The target was a helix-turn-helix protein.

Target sequence: MPDVNLPAYPLLEQILKLKGFSLQPMYSNREVAEIFGVSIRAIQDRIKRGGLTPRNLPGRARFLPLDLEQFLANSLKTIR

Starting nanobody (VHH), numbered sequentially along the chain: QVQLVESGGGLVQAGGSLRLSCAASGSISGAYSMGWYRQAPGKQRELVAAIRYFDLLVYADSVKGRFTLSRDNAKNTVYLQMNSLKPEDTAVYYCNVRDYRSYWGQGTQVTVSS

All structures and outcomes here were computed rather than measured, with each change judged by how its predicted interface ranked.

The first mutant was I28L+D99S. In CDR1, I28 had rested on target L76, while D99 in CDR3 only grazed target L11 and Q14. The mutant ranked higher and became the template. L28 kept the L76 contact and the S99 backbone hydrogen-bonded to Q14. Binder Y32 also gained packing against Q14, and the backbone of binder A31 bonded to target S75. A small, neutral residue at 99 may have let the loops settle closer, but neither substitution was tested alone.

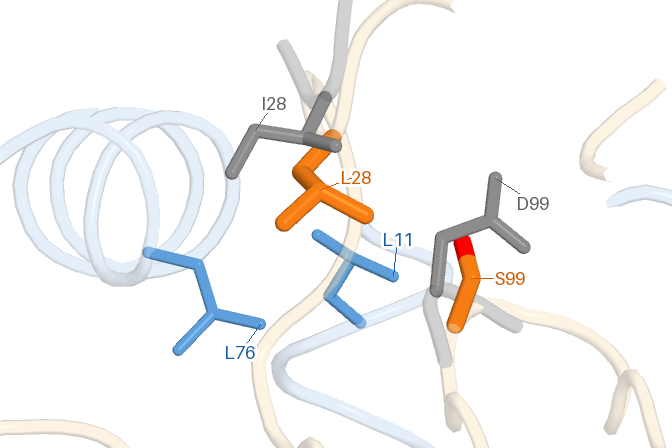
I28L+D99S near target L11 and L76, with old side chains in gray, new ones in orange and target residues in blue. In every panel, a dashed line is a polar contact in that particular model; the text goes by what most predictions agree on, which may be fewer bonds.

D55V changed a CDR2 aspartate that, in the template, lightly touched target R46 and R80. It ranked far lower, and no reliable pose emerged. Valine probably suited this basic patch poorly because it offered the arginines neither charge nor hydrogen bonds.

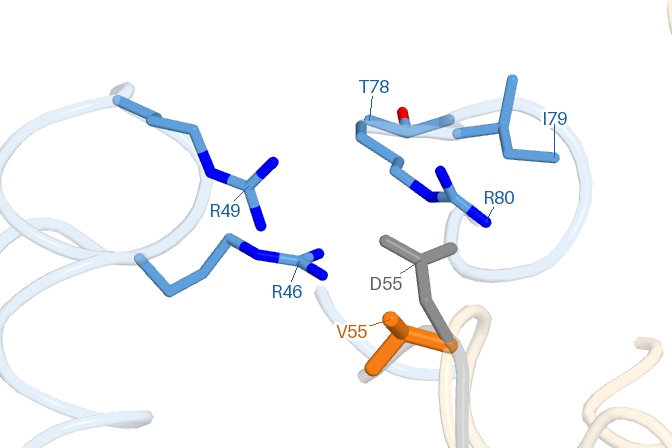
D55V overlaid on the template's pose, near target R46, R49 and R80.

I51Y+F54I altered two CDR2 residues. I51 had only brushed target L76, whereas F54 sat in a largely hydrophobic pocket formed by target F36, V38, A42, I43, R46, L52 and F71. The pair ranked far below the template and could not be placed with confidence. Isoleucine may have underfilled the pocket, or tyrosine may have crowded position 51.

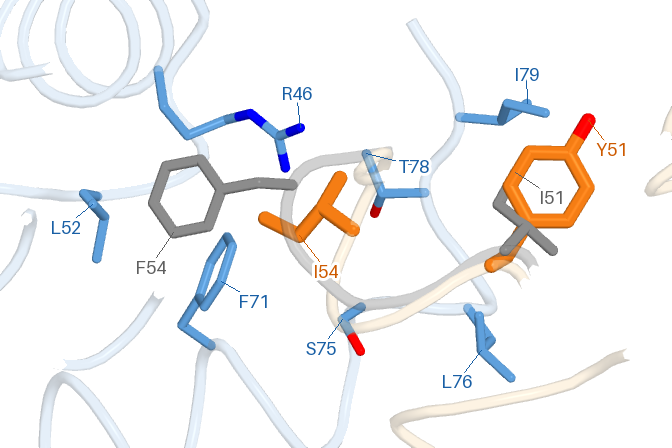
I51Y+F54I overlaid on the template's pose, with target R46, L52, F71 and L76.

In G30T+Y53R, the CDR1 glycine had made a backbone-to-backbone hydrogen bond with target A73, and the CDR2 tyrosine had lain against target I15, F36 and L72. The ranking fell steeply, and the binding mode was uncertain. Arginine would bring a charge onto a nonpolar surface, and threonine could disturb a close backbone approach, so either might have been responsible.

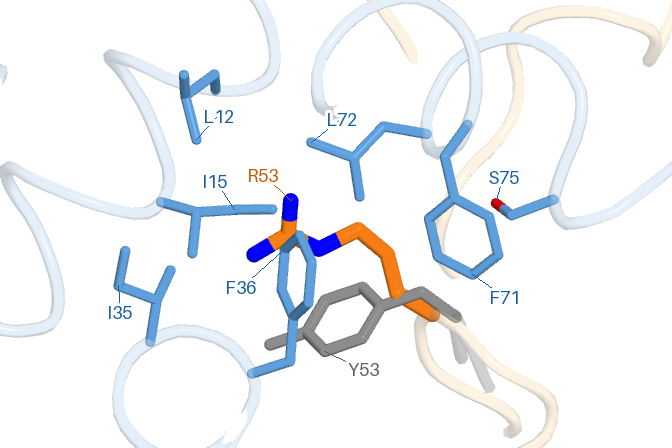
Y53R from the double mutant, overlaid on the template's pose near target I15, F36, F71 and L72.

F54T replaced only the phenylalanine in the pocket around target F36, V38 and F71. This mutant ranked much lower and had no dependable pose. Short, partly polar threonine presumably left empty most of the space the ring had occupied.

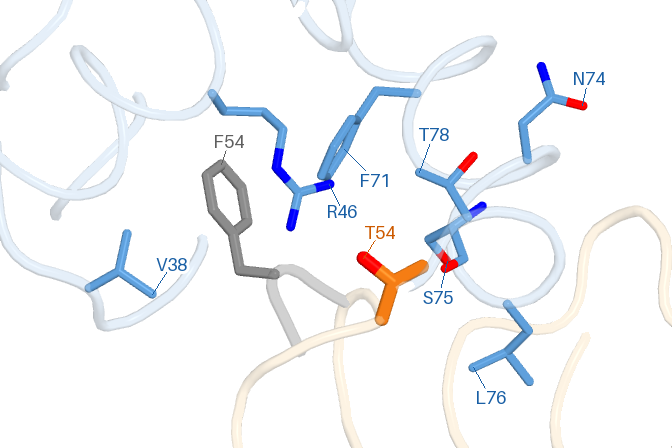
F54T overlaid on the template's pose, with target V38, R46 and F71.

L28V shortened the CDR1 side chain lying on target L76. It ranked about level with the template, which was retained. V28 made no lasting target contact, and the hydrogen bonds from binder G30 to target A73 and from framework R71 to target L76 disappeared. However, binder A31 gained a backbone bond with L76, and binder Y100 reached target L11. These exchanges may have balanced out, suggesting that packing at 28 was dispensable.

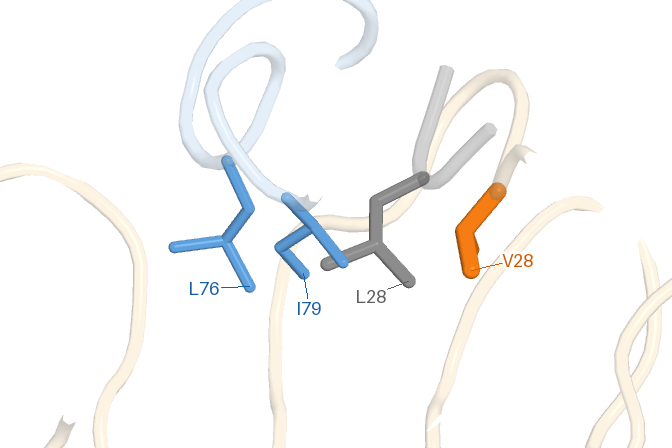
L28V beside target L76 and I79.

D55E added one methylene to the aspartate at the fringe of target R46 and R80. It ranked higher and was carried forward as the template, now I28L+D55E+D99S. E55 formed salt bridges with target R46 and R49 and leaned on I79. Meanwhile, binder Y100 picked up target L11 but lost L6 and its backbone bond to Q14. The longer side chain likely delivered the same negative charge to arginines that aspartate could not reach as well.

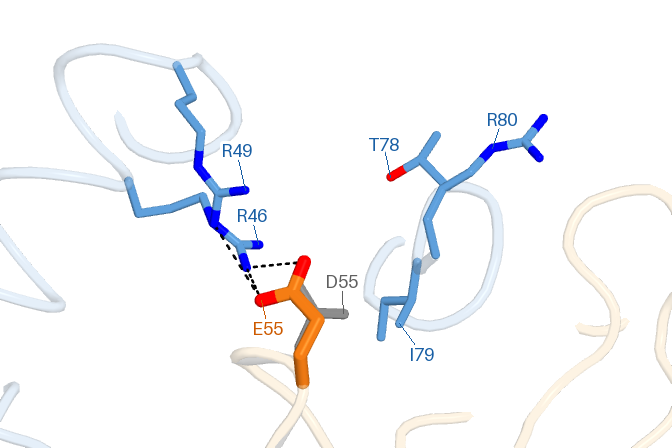
D55E with target R46, R49, I79 and R80.

Y53L+Y100W exchanged two tyrosines. Y53 had covered target I15, F36, F71 and L72, and Y100 in CDR3 had rested on the helical target residues P10 and L11. The mutant ranked far lower, without a trustworthy pose. Leucine kept the hydrophobicity but lacked a flat ring, while tryptophan added bulk. Their effects could not be separated.

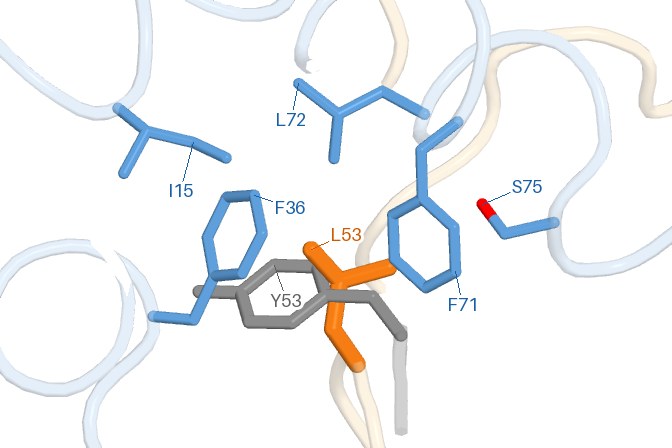
Y53L from the double mutant, near target I15, F36, F71 and L72.

F54S+Y100H changed both the ring in the target's F36/F71 pocket and the ring on target P10 and L11. It too ranked well below the template, with its placement unresolved. Given the F54T result, serine at 54 could plausibly account for the drop, so little was learned about histidine at 100.

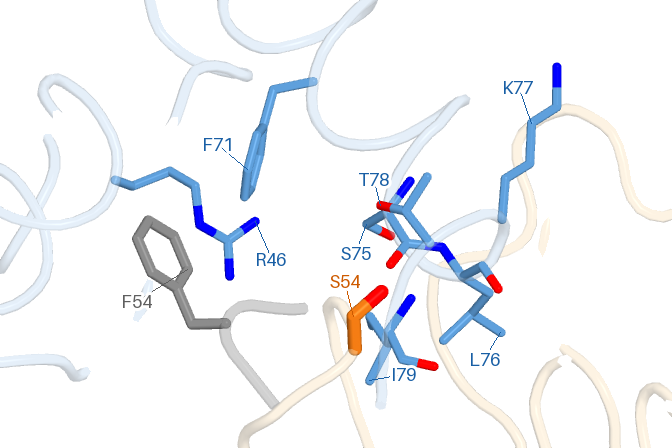
F54S from the double mutant, overlaid on the template's pose near target R46, F71 and L76.

F54D put an acid in place of the phenylalanine that had contacted target R46 and the nonpolar residues around it. The mutant ranked lower. The nanobody adopted a different pose, in which D54 had no consistent target partner. Burying a carboxylate in that pocket was probably too costly even with an arginine nearby, and the milder fall did not mean that the original site accepted it.

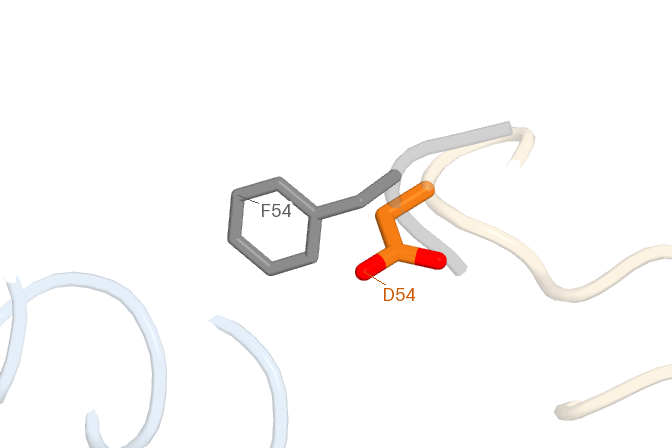
F54D with the earlier binder overlaid on the new pose, and no target residue close enough to be drawn.

Y53A removed the ring spanning target I15, F36, F71 and L72. The result was a far lower ranking. The pose shifted, and A53 touched only F36. Binder Y32 moved onto F36 as well, losing its packing on target L11 and its hydrogen bond to Q14, while binder G30 switched its backbone bond from target A73 to L72. The tyrosine thus seemed both to cover the hydrophobic patch and to keep CDR1 in position.

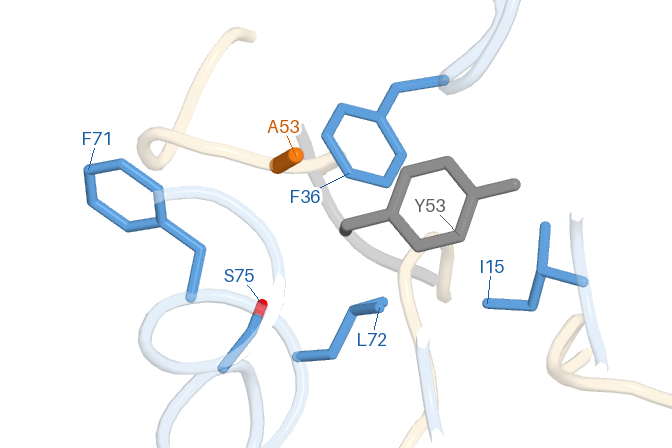
Y53A with target I15, F36, F71 and L72.

S99R introduced a long, positive side chain where the CDR3 serine had bonded to target Q14 through its backbone. It ranked much lower than the template. R99 nevertheless kept that bond. Binder Y53 lost target F71 but bonded to the F36 backbone, and binder Y100 traded target L11 for L6 and a backbone bond to Q14. These modest changes did not explain so large a drop, although arginine's bulk or charge may have contributed.

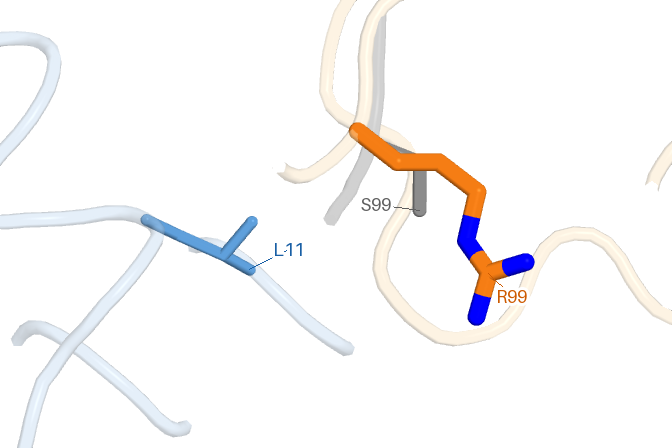
S99R near target L11.

Y53S placed a small polar residue where tyrosine had met target I15, F36, F71 and L72. The ranking dropped sharply, and no convincing pose was found. Together with Y53A, this suggested that the patch needed a broad ring, for which a hydroxyl alone was no substitute.

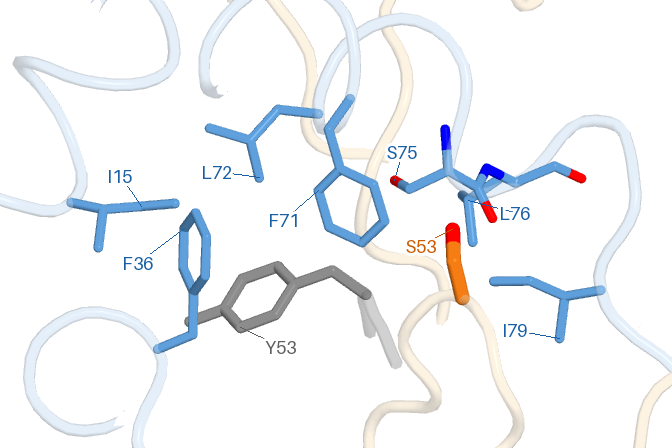
Y53S overlaid on the template's pose, with target I15, F36, F71 and L72.

Y53W+L56I enlarged the ring on that same patch and changed a CDR2 leucine that had skimmed target F36 and G37. The combination ranked far lower. Yet W53 retained the tyrosine's packing partners and added a hydrogen bond to the F36 backbone, and I56 packed against target V38. The losses lay elsewhere: binder Y32, F54 and S99 gave up contacts with target I15, A42 and Q14, respectively. The larger ring may have pushed its neighbors off the target, though L56I could not be excluded as the cause.

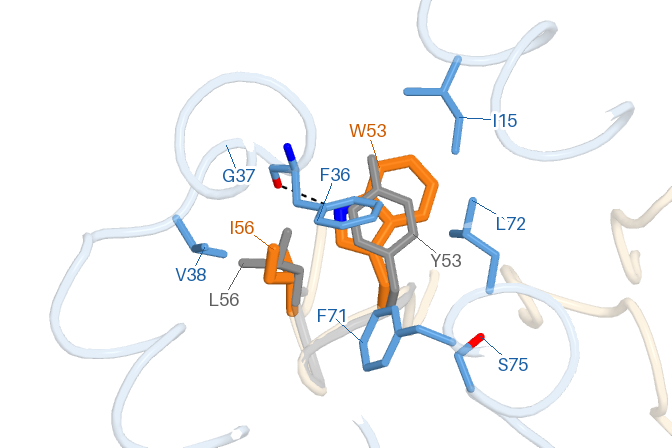
Y53W+L56I with target I15, F36, G37, V38, F71 and L72.

M34G removed a CDR1 side chain that had made only marginal contact with target L76. The mutant fell far below the template and lacked a well-defined pose. So slight a contact could hardly explain this. Position 34 usually points into a nanobody's core, so glycine may have weakened the support beneath the loops.

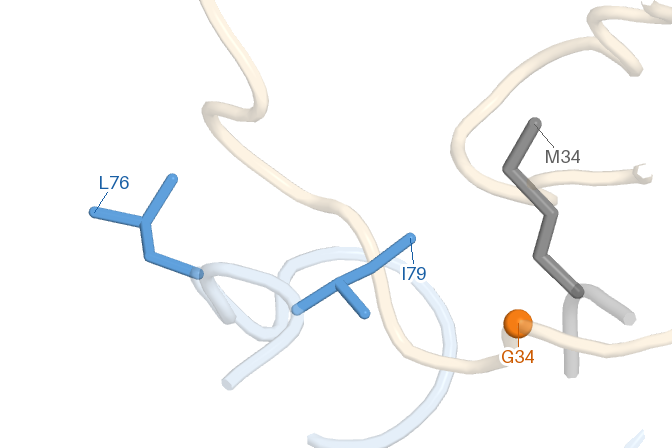
M34G near target L76 and I79.

G30R+I51G added a side chain to the glycine bonded to the target's A73 backbone and removed one that had grazed target L76 and I79. It ranked far lower, and its orientation on the target was unclear. Arginine might not have fitted so near the helix, and glycine might have loosened the base of CDR2. Neither position was varied alone.

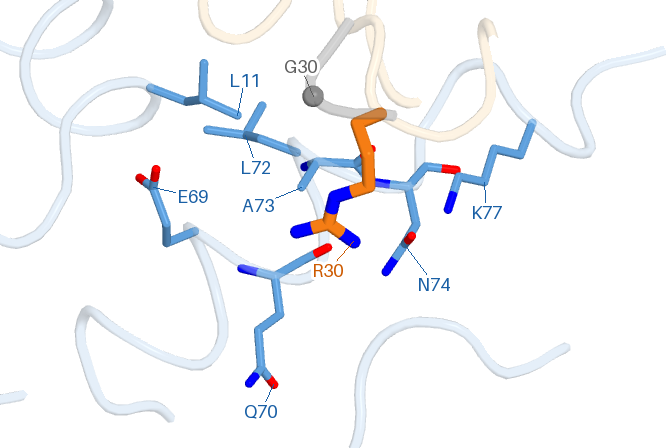
G30R from the double mutant, overlaid on the template's pose near target E69, L72 and A73.

R52T changed a CDR2 arginine with no persistent target contact. The ranking was much lower, and no pose could be trusted. Direct contacts gave no explanation, but R52 may have helped shape the loop presenting binder Y53 and F54.

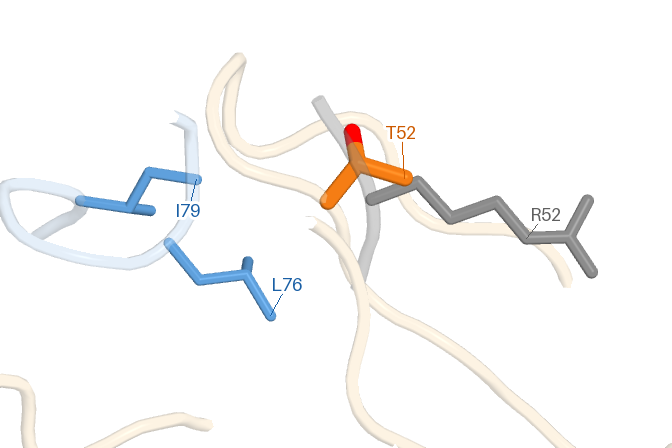
R52T overlaid on the template's pose, with target L76 and I79.

E55D+L56P shortened the glutamate paired with target R46 and R49 and put proline in place of the leucine at the edge of target F36 and G37. The pair ranked far beneath the template, with no credible pose. Reverting to aspartate probably gave up the earlier gain. Since previous D55 designs had still docked, proline's constraint on the CDR2 backbone was a likely additional cause.

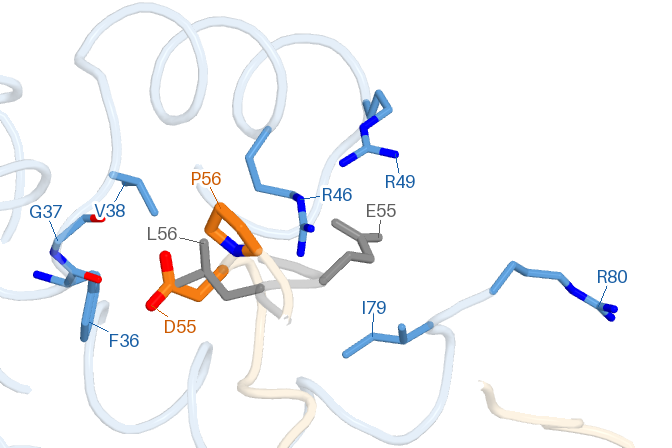
E55D+L56P overlaid on the template's pose, with target F36, G37, R46 and R49.

F54Y added a single hydroxyl to the ring enclosed by target F36, V38, A42, I43, R46, L52 and F71. This mutant ranked far lower and could not be reliably positioned. The pocket apparently lacked either room or a hydrogen-bond partner for the hydroxyl, so being aromatic was not enough.

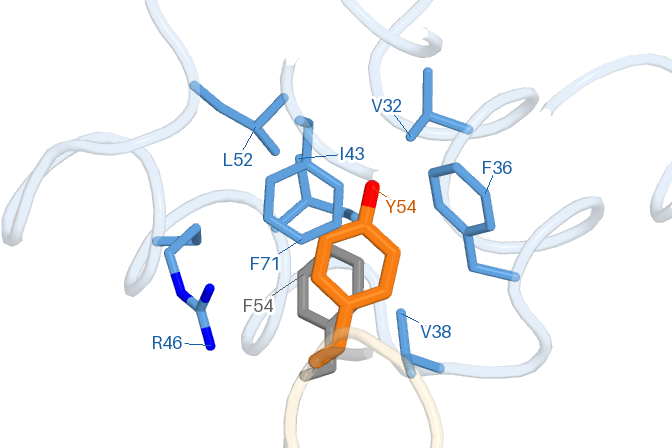
F54Y overlaid on the template's pose, with target F36, V38, I43, L52 and F71.

The best design overall was I28L+D55E+D99S. It ranked far higher than the starting nanobody, although its predicted interface was only moderately confident.

Final sequence: QVQLVESGGGLVQAGGSLRLSCAASGSLSGAYSMGWYRQAPGKQRELVAAIRYFELLVYADSVKGRFTLSRDNAKNTVYLQMNSLKPEDTAVYYCNVRSYRSYWGQGTQVTVSS

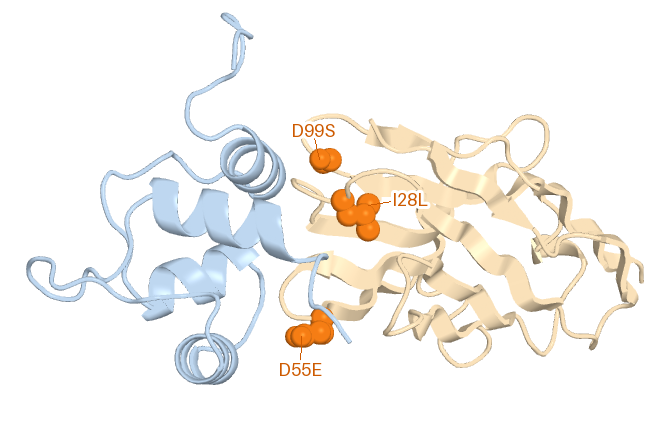
The final complex, with the target in pale blue, the binder in pale orange and the side chains that differ from the start as orange spheres.

Against this target, the predictions favored two closely fitted rings in CDR2: phenylalanine at 54 in the pocket lined by target F36, V38, I43, L52 and F71, and tyrosine at 53 across target I15, F36, F71 and L72. Next to them, glutamate at 55 was preferred for reaching target R46 and R49. Around this center, binder Y32 lay on target L11, Q14, I15 and L72, and binder Y100 on P10 and L11. Hydrogen bonds tied the backbones of binder G30, A31 and S99 to target A73, S75 and Q14, and framework R71 to the target's L76 backbone. Y32, A31 and R71 were never varied, and G30 and Y100 only in pairs, so their individual importance remained uncertain.

The predictions tolerated leucine or valine at binder position 28 and preferred serine to arginine at 99. They argued against small side chains at 53, against every tested replacement of F54, even tyrosine, and against valine at 55. They also favored keeping binder M34 and R52, which had little or no contact with the target but may have held the binding loops in shape.